Designing an antibody Fv against a Streptomyces PqqD family protein

The target, a PqqD family protein from Streptomyces: MSSIGWCRHFSDPALEVAVRVRPTPGVVAAAVDADGCLELRADYVAGSGRFRCGPVGTAMWIVLRRHDGDAGIAADTLAKLWNTAPENARADLDIWVEEMRDAGLLCVQPAP

The starting antibody Fv: VH: EVQLVESGGGLVQPGGSLRLSCAASGFTFNNYRIHWVRQAPGKGLEWVASILPAGGRTSYADSVKGRFTISADTSKNTAYLQMNSLRAEDTAVYYCARRFRGAFLYWGQGTLVTVSS VL: DIQMTQSPSSLSASVGDRVTITCRASQSIYNYLAWYQQKPGKAPKLLIYSASTLQSGVPSRFSGSRSGTDFTLTISSLQPEDFATYYCQQDLVLPFTFGQGTKVEIK

The predicted pose of the binder on its target:
């Protein structure tokens, strides 16, 4: 059974030092358009859907990918970009990440 | 204000069918999964199914796979759970729910389905 | 599937008591654990998400903690309105799974 967009669970508590938030397998991104928006395509089931990120979500996606899914580093980078406190950027990123996980576009994986 | 309202519960014989509705308001319906979670009388909670209305993406618990179908009508902001081949063990209160910040924050009031001869 | 084993299945306590409920995951779920309170005839109410973060509007007598795959919900001073059943839930992967519940009865 395919669970659209949800990652396999992690089974080793001894390796629970850090996690990465990465695109769910089969999710691909198109180039950023003129409005600053990214389109994501999830092709892990026949009849793929398309998901468009607004400018804020696009920035979060790009920065998260730049840092290989390290939400802490991504939040620090976003805080500088947005000229806001790191804890504000982290709270916003966490909300967005959970929405993307619920949509099946991001999943939690162990650090390398 | 996020609201979820279930309807369509009732009494049905084994092998019968029933369709539940979950009317949603207060959020962009297309962007969030609607989940069904059920609770048999005097028992715990069991996740049943979910749909992301954008793209119609579904997932099912093994206990209902092949018998239940979840769907959504974005023009009505409503998700549906079509339950076929009902069994006594499907007797439960059925909740629709939505996640926020990694947990089920929003729940409907529930609708009771009784499968009995 | 990830099994959530909750204990005790029930307990009786007096107003003012410290109450502790535990939940064990069958494998690592990191901090992806929520706690819910449910009163008879009502939908579950979110108390704690991400293992230890208190949901808005929830009294500060509730707290959550984690040690590896063991999770604890604590009520520091039990109140009459805390008579309810409590559930843990893993939020890491589908199928989402719940503990079997802990019924708290006030003496």

The site centred on a target helix bearing Ile95, Glu98, Arg101, Asp102 and Ala103. Heavy-chain Arg33 and Arg99 met target Asp102, while light-chain Asp91 paired with target Arg101. The light chain also covered target Val19 and Val108 and a loop carrying target Trp6 and His9. Numbering runs sequentially along each chain rather than following an antibody scheme. All structures and outcomes here were computed predictions, untested by experiment.

1. The first variant had isoleucine in place of heavy-chain Gly55, which lacked a stable contact, and tryptophan in place of light-chain Tyr30, which lay against target Glu16, Val19 and Val108. If tested, it was expected to come out ahead of the starting design, and both mutations were kept. The pose shifted: the isoleucine met target Arg41 and Phe51 and formed a backbone hydrogen bond with target Gly49, while the tryptophan covered target Leu15, Val19, Val108 and Pro110. Extra nonpolar burial probably helped, though neither mutation was isolated.

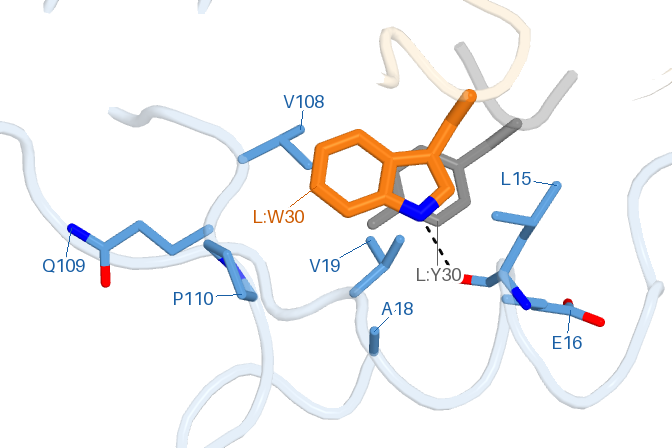
Tryptophan (orange) in place of light-chain Tyr30 (gray), with target Leu15, Val19, Val108 and Pro110 (blue). Here and below, any dashes link polar atoms that lie close in one sampled model; the text counts only contacts that most of the models share.

2. Next came asparagine in place of heavy-chain Arg101, which touched target Ile95, and aspartate in place of light-chain Leu92, which touched target Val108 and hydrogen-bonded through its backbone to target Arg101. This variant was predicted to engage the target far less strongly than the best design so far. No reliable pose emerged; a carboxylate beside nonpolar valine was one plausible cost.

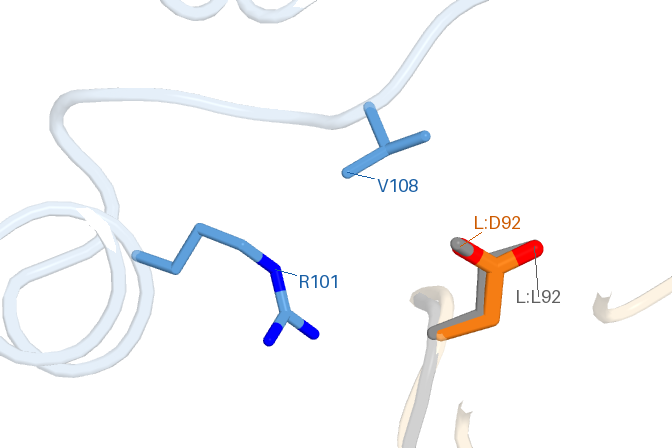
Aspartate in place of light-chain Leu92, with target Arg101 and Val108.

3. Tryptophan went in place of heavy-chain Ala54, which touched target Phe51, and lysine in place of heavy-chain Arg99, which formed a salt bridge with target Asp102. Together they made predicted binding worse. In a shifted pose, the tryptophan reached target Arg41 and Leu105, but heavy-chain Ile55 lost target Gly49 and Phe51, and the lysine made no salt bridge. Either loss could have mattered.

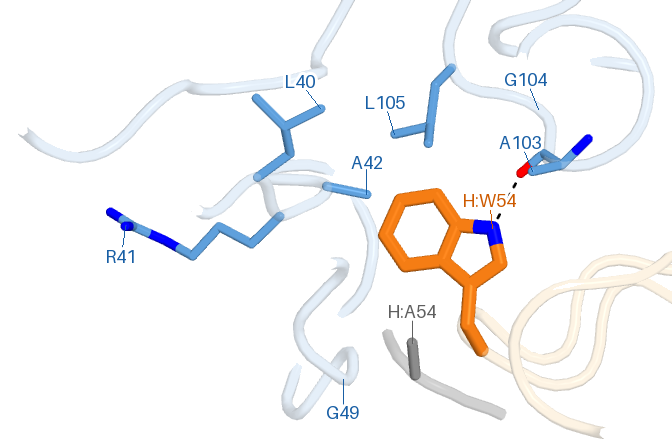
Tryptophan in place of heavy-chain Ala54, with target Arg41, Gly49 and Leu105.

4. This variant put tyrosine in place of heavy-chain Arg33, glutamine in place of heavy-chain Arg99 and serine in place of light-chain Trp30. Both arginines had contacted target Asp102, and the tryptophan had covered the patch around target Val19. Predicted affinity was greatly reduced. The complex could not be modelled reliably, perhaps because charge pairing and nonpolar cover disappeared together.

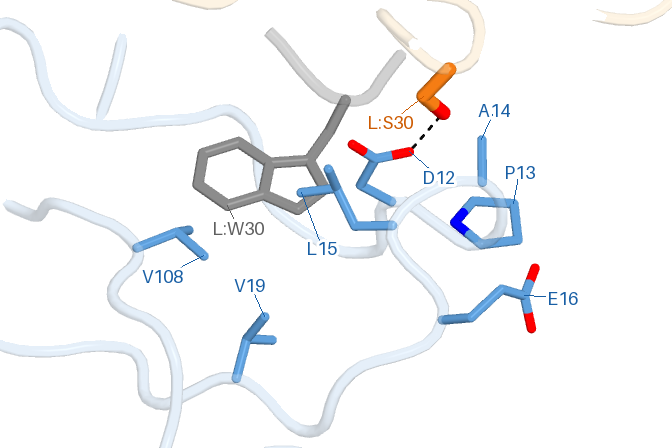
Serine in place of light-chain Trp30, with target Leu15, Val19 and Val108.

5. Asparagine in place of heavy-chain Ile55, which rested on target Arg41 and Phe51, accompanied tryptophan in place of light-chain Asn31, which had no lasting contact. The result was a large loss of predicted affinity, with no dependable pose. A polar amide may have suited target Phe51 poorly, or the added ring may not have fitted.

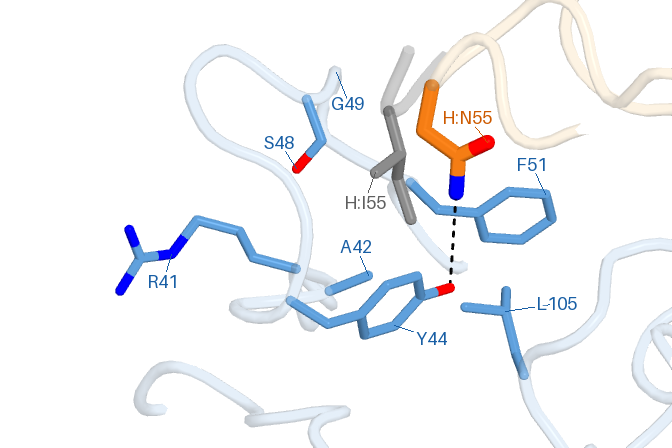
Asparagine in place of heavy-chain Ile55, with target Arg41, Gly49 and Phe51.

6. Lysine went in place of heavy-chain Gly102, valine in place of light-chain Tyr32 and tryptophan in place of light-chain Asp91. The old residues all bordered target Arg101: the glycine grazed it, the tyrosine lay against it and the aspartate formed a salt bridge with it. Predicted binding trailed far behind that of the best design so far. The pose was uncertain, but removing a countercharge while adding positive charge and bulk probably disrupted this arginine's surroundings.

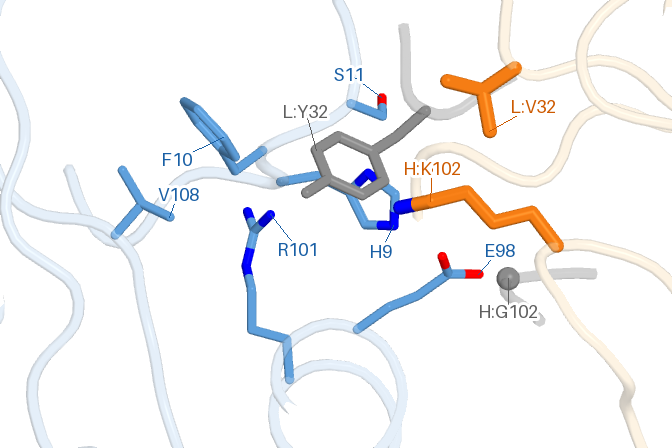
Lysine in place of heavy-chain Gly102 and valine in place of light-chain Tyr32, with target Glu98, Arg101 and Val108.

7. The sole mutation was glutamate in place of heavy-chain Arg99, the salt-bridge partner of target Asp102. If tested, it was expected to fall far behind the best design so far. No trustworthy pose was found. The reversed charge probably turned attraction into repulsion near target Asp102 and Glu98.

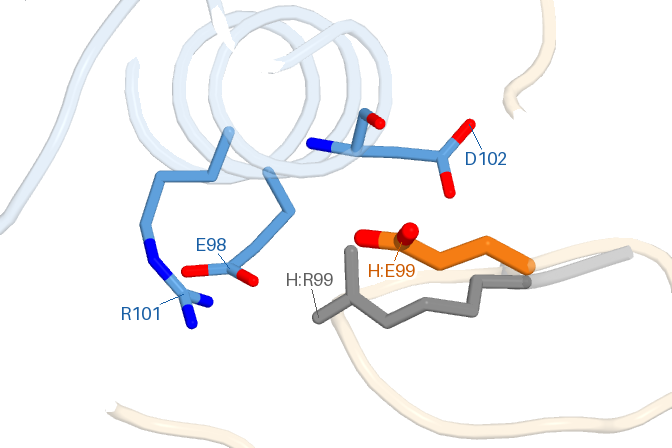
Glutamate in place of heavy-chain Arg99, with target Glu98, Arg101 and Asp102.

8. Asparagine was tried in place of heavy-chain Ser59, which had no regular target partner. The variant was predicted to engage the target about as strongly as the best design so far, and was not kept. The asparagine found no partner either, and small contact changes elsewhere apparently made little net difference.

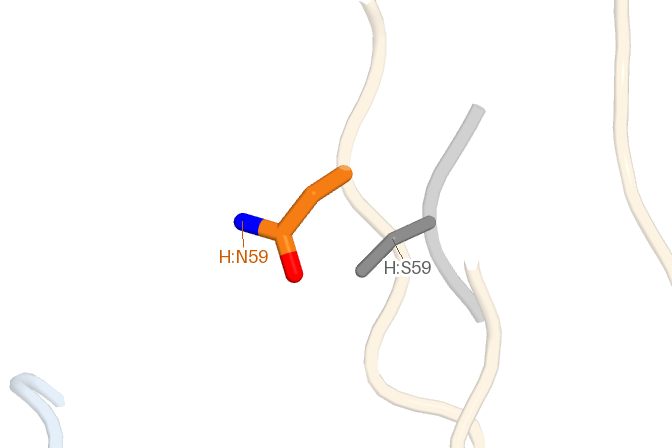
Asparagine in place of heavy-chain Ser59, with no target residue close enough to draw.

9. Glutamine went in place of heavy-chain Arg57, which lay against target Tyr44 and Val45 and hydrogen-bonded to that tyrosine and the backbone of target Gly104. This made predicted binding better, and it was carried forward. Glutamine kept the packing without those hydrogen bonds, and light-chain Leu94 regained a contact with target Trp6. The contacts did not clearly explain the gain; a neutral side chain may have been cheaper to bury.

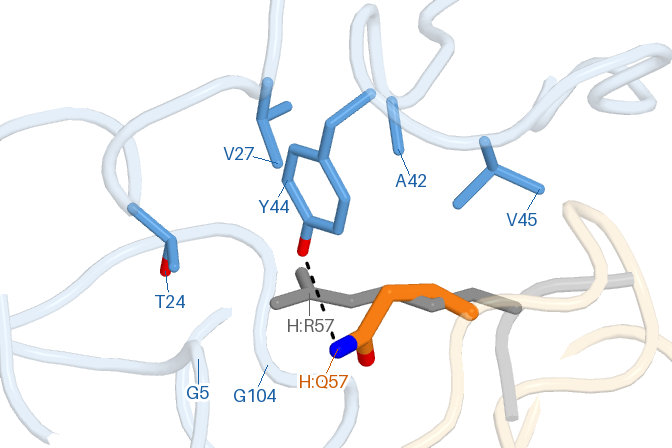
Glutamine in place of heavy-chain Arg57, with target Tyr44, Val45 and Gly104.

10. Leucine in place of heavy-chain Arg101, which touched target Ile95, was paired with serine in place of light-chain Leu94, which touched target Trp6. Predicted affinity was reduced. The new leucine reached target Asp94, Ile95 and Glu98, but the serine held no contact, and heavy-chain Leu52 and Ile55 also lost interactions. These losses may have outweighed the added packing.

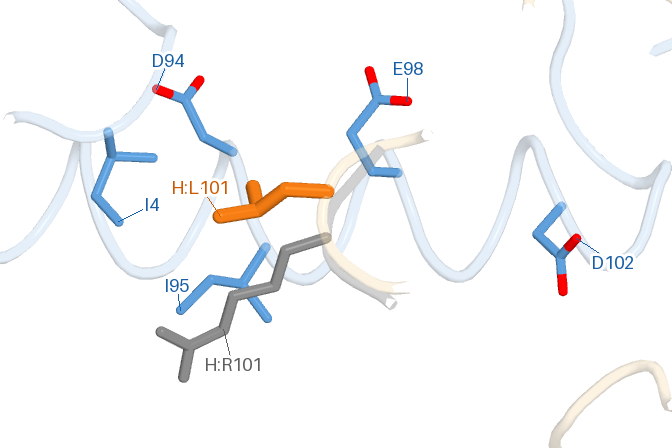
Leucine in place of heavy-chain Arg101, with target Asp94, Ile95 and Glu98.

11. This variant had arginine in place of heavy-chain Gln57, tyrosine in place of light-chain Trp30 and proline in place of light-chain Leu94. The old residues had covered, respectively, target Tyr44 and Val45; Val19, Val108 and Pro110; and Trp6. The result was a loss of predicted affinity. The arginine hydrogen-bonded to target Tyr44 and Pro25, the tyrosine missed target Val108 and Pro110, and light-chain positions 94 and 96 both released target Trp6. That release and the reversal of variant 9 were plausible causes.

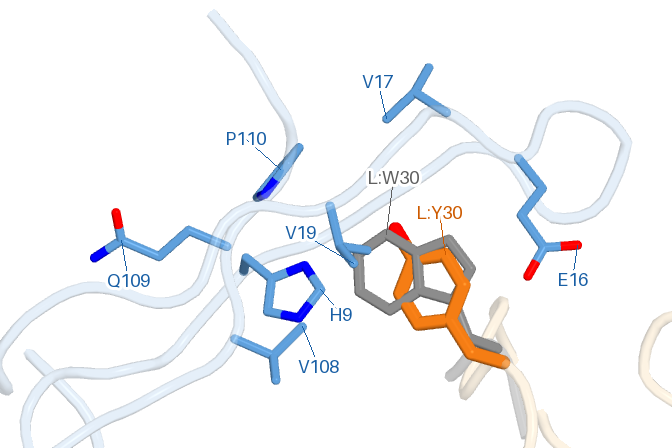
Tyrosine in place of light-chain Trp30, with target His9, Glu16 and Val19.

12. Lysine went in place of heavy-chain Leu52, which sat against target Ala103 and Leu105. Predicted binding trailed that of the best design so far by a wide margin. No credible pose remained, probably because this nonpolar patch offered nothing to compensate a buried charge.

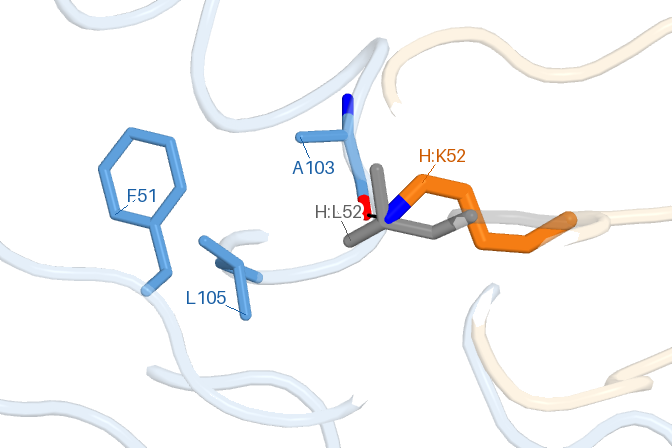
Lysine in place of heavy-chain Leu52, with target Phe51, Ala103 and Leu105.

13. Tryptophan in place of heavy-chain Ala54 was now tried alone. The alanine had touched target Phe51 and shared a backbone hydrogen bond with target Arg50. If tested, the variant was expected to come out behind the best design so far. The ring spread from target Arg41 to Leu105, but heavy-chain Arg33, Leu52 and Ile55 each lost an interaction. Despite gains elsewhere, its bulk seemed to displace useful neighbours.

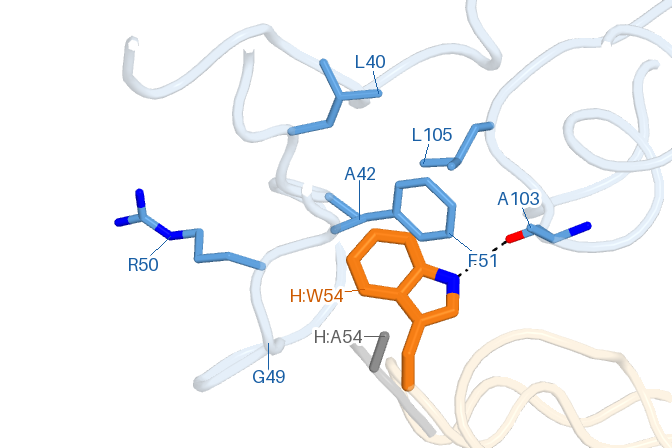
Tryptophan in place of heavy-chain Ala54, with target Arg50, Phe51 and Leu105.

14. Glycine went in place of light-chain Pro95, which made no persistent contact. This variant was predicted to engage the target about as strongly as the best design so far, and was set aside. Glycine made no contact either, suggesting that the interface did not depend on the proline ring.

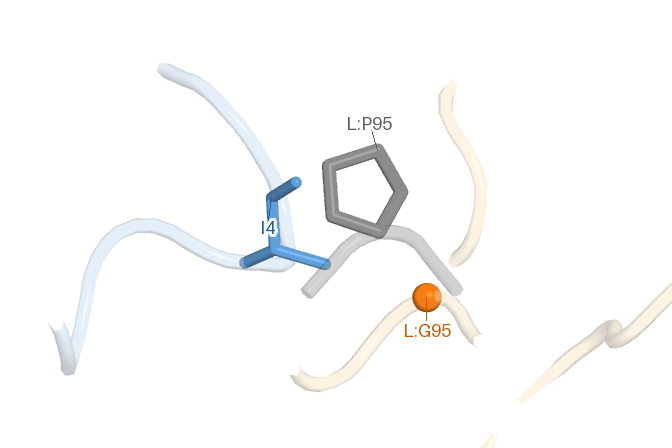
Glycine in place of light-chain Pro95, with target Ile4.

15. Alanine went in place of heavy-chain Arg33, glycine in place of heavy-chain Ile55 and leucine in place of light-chain Val93. The arginine had contacted target Trp6, Asp102 and Ala103, the isoleucine had lain on target Arg50 and Phe51, and the valine had only brushed the loop around target His9. These mutations made predicted binding far worse and left the pose unresolved. Stripping two interface side chains was the likeliest reason.

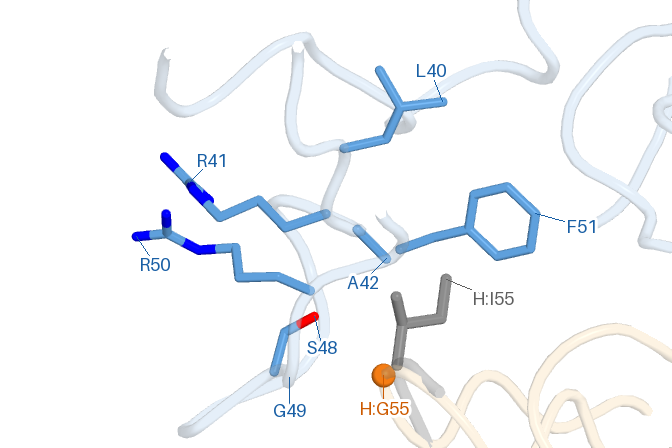
Glycine in place of heavy-chain Ile55, with target Gly49, Arg50 and Phe51.

16. Tyrosine in place of heavy-chain Asn31, which touched target Phe51, came with glutamine in place of light-chain Phe96, which touched target Trp6. Predicted affinity was essentially unchanged, and neither was kept. The tyrosine still met target Phe51, while the glutamine only skimmed target Trp6, and heavy-chain Ile55 and light-chain Trp30 lost contacts. The contacts did not explain why this cost so little.

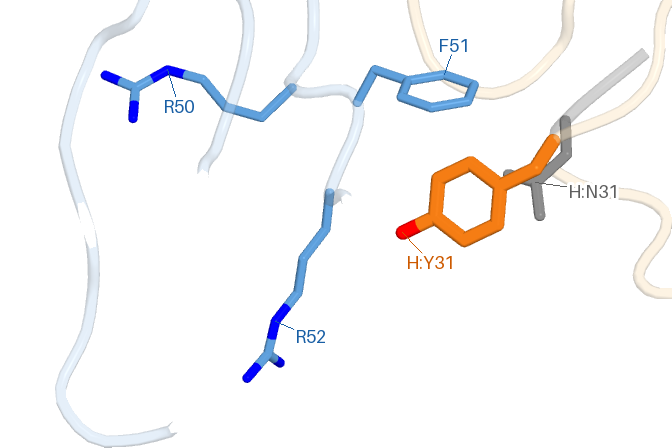
Tyrosine in place of heavy-chain Asn31, with target Arg50, Phe51 and Arg52.

17. Arginine was tried in place of light-chain Leu94, which leaned on target Trp6. The result was a large loss of predicted affinity, with no reliable pose. A long, charged side chain probably could not be accommodated where leucine had met the ring.

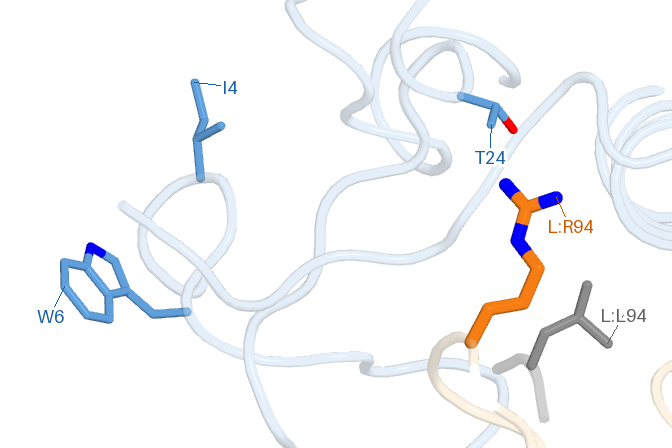
Arginine in place of light-chain Leu94, with target Ile4, Trp6 and Thr24.

18. Asparagine went in place of heavy-chain Ser59, threonine in place of light-chain Gln27 and tyrosine in place of light-chain Trp30. The serine had grazed target Ile4, the glutamine had touched target Phe10 and Pro13, and the tryptophan had covered target Val19, Val108 and Pro110. Predicted binding surpassed that of the best design so far, and all three were kept. New hydrogen bonds joined the asparagine to the backbone of target Gly5, the threonine to target Ser11, and light-chain Ser28 to target Glu16. The tyrosine lay on target Glu16 and Val19 and preserved a hydrogen bond to the backbone of target Val17. The added polar contacts may have helped, but no single mutation could be credited.

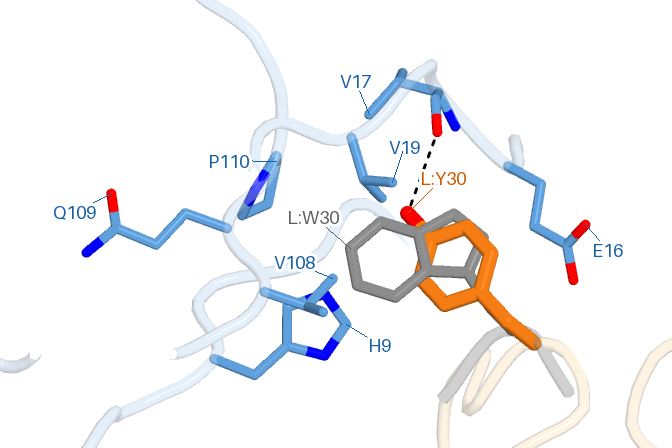
Tyrosine in place of light-chain Trp30, with target Glu16, Val17 and Val19.

Variant 18 was the best overall, with a confidently modelled interface and far better predicted binding than the start. It carried heavy-chain Ile55, Gln57 and Asn59 and light-chain Thr27, with light-chain Tyr30 restored.

The final sequence: VH: EVQLVESGGGLVQPGGSLRLSCAASGFTFNNYRIHWVRQAPGKGLEWVASILPAIGQTNYADSVKGRFTISADTSKNTAYLQMNSLRAEDTAVYYCARRFRGAFLYWGQGTLVTVSS VL: DIQMTQSPSSLSASVGDRVTITCRASTSIYNYLAWYQQKPGKAPKLLIYSASTLQSGVPSRFSGSRSGTDFTLTISSLQPEDFATYYCQQDLVLPFTFGQGTKVEIK

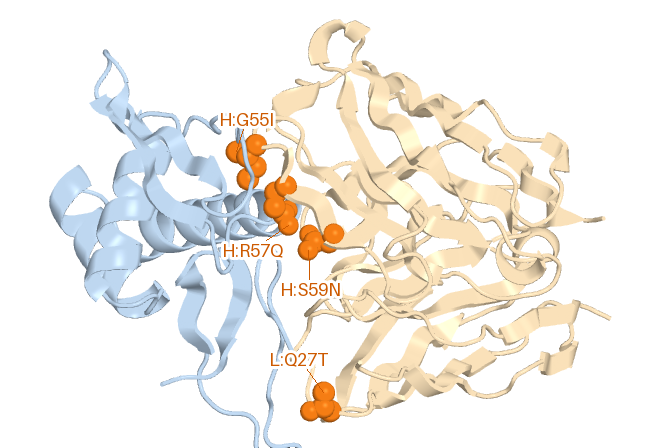
The final complex, with the target pale blue, the binder pale orange and side chains that differ from the start as orange spheres.

The predictions favored complementary charges at the target helix: heavy-chain Arg99 for target Asp102 and, on less direct evidence, light-chain Asp91 for target Arg101, supported by heavy-chain Arg33 and light-chain Tyr32 and Leu92. Around this core they favored nonpolar side chains, with heavy-chain Leu52 on target Ala103 and Leu105, heavy-chain Ala54 and Ile55 on target Phe51, and light-chain Leu94 on target Trp6. Either tyrosine or tryptophan served at light-chain position 30, over target Val19. At the rim they favored neutral polar residues, most clearly heavy-chain Gln57, and possibly heavy-chain Asn59 and light-chain Thr27. They disfavored negative charge at heavy-chain position 99, positive charge at heavy-chain position 52 or light-chain position 94, and a bulky ring at heavy-chain position 54.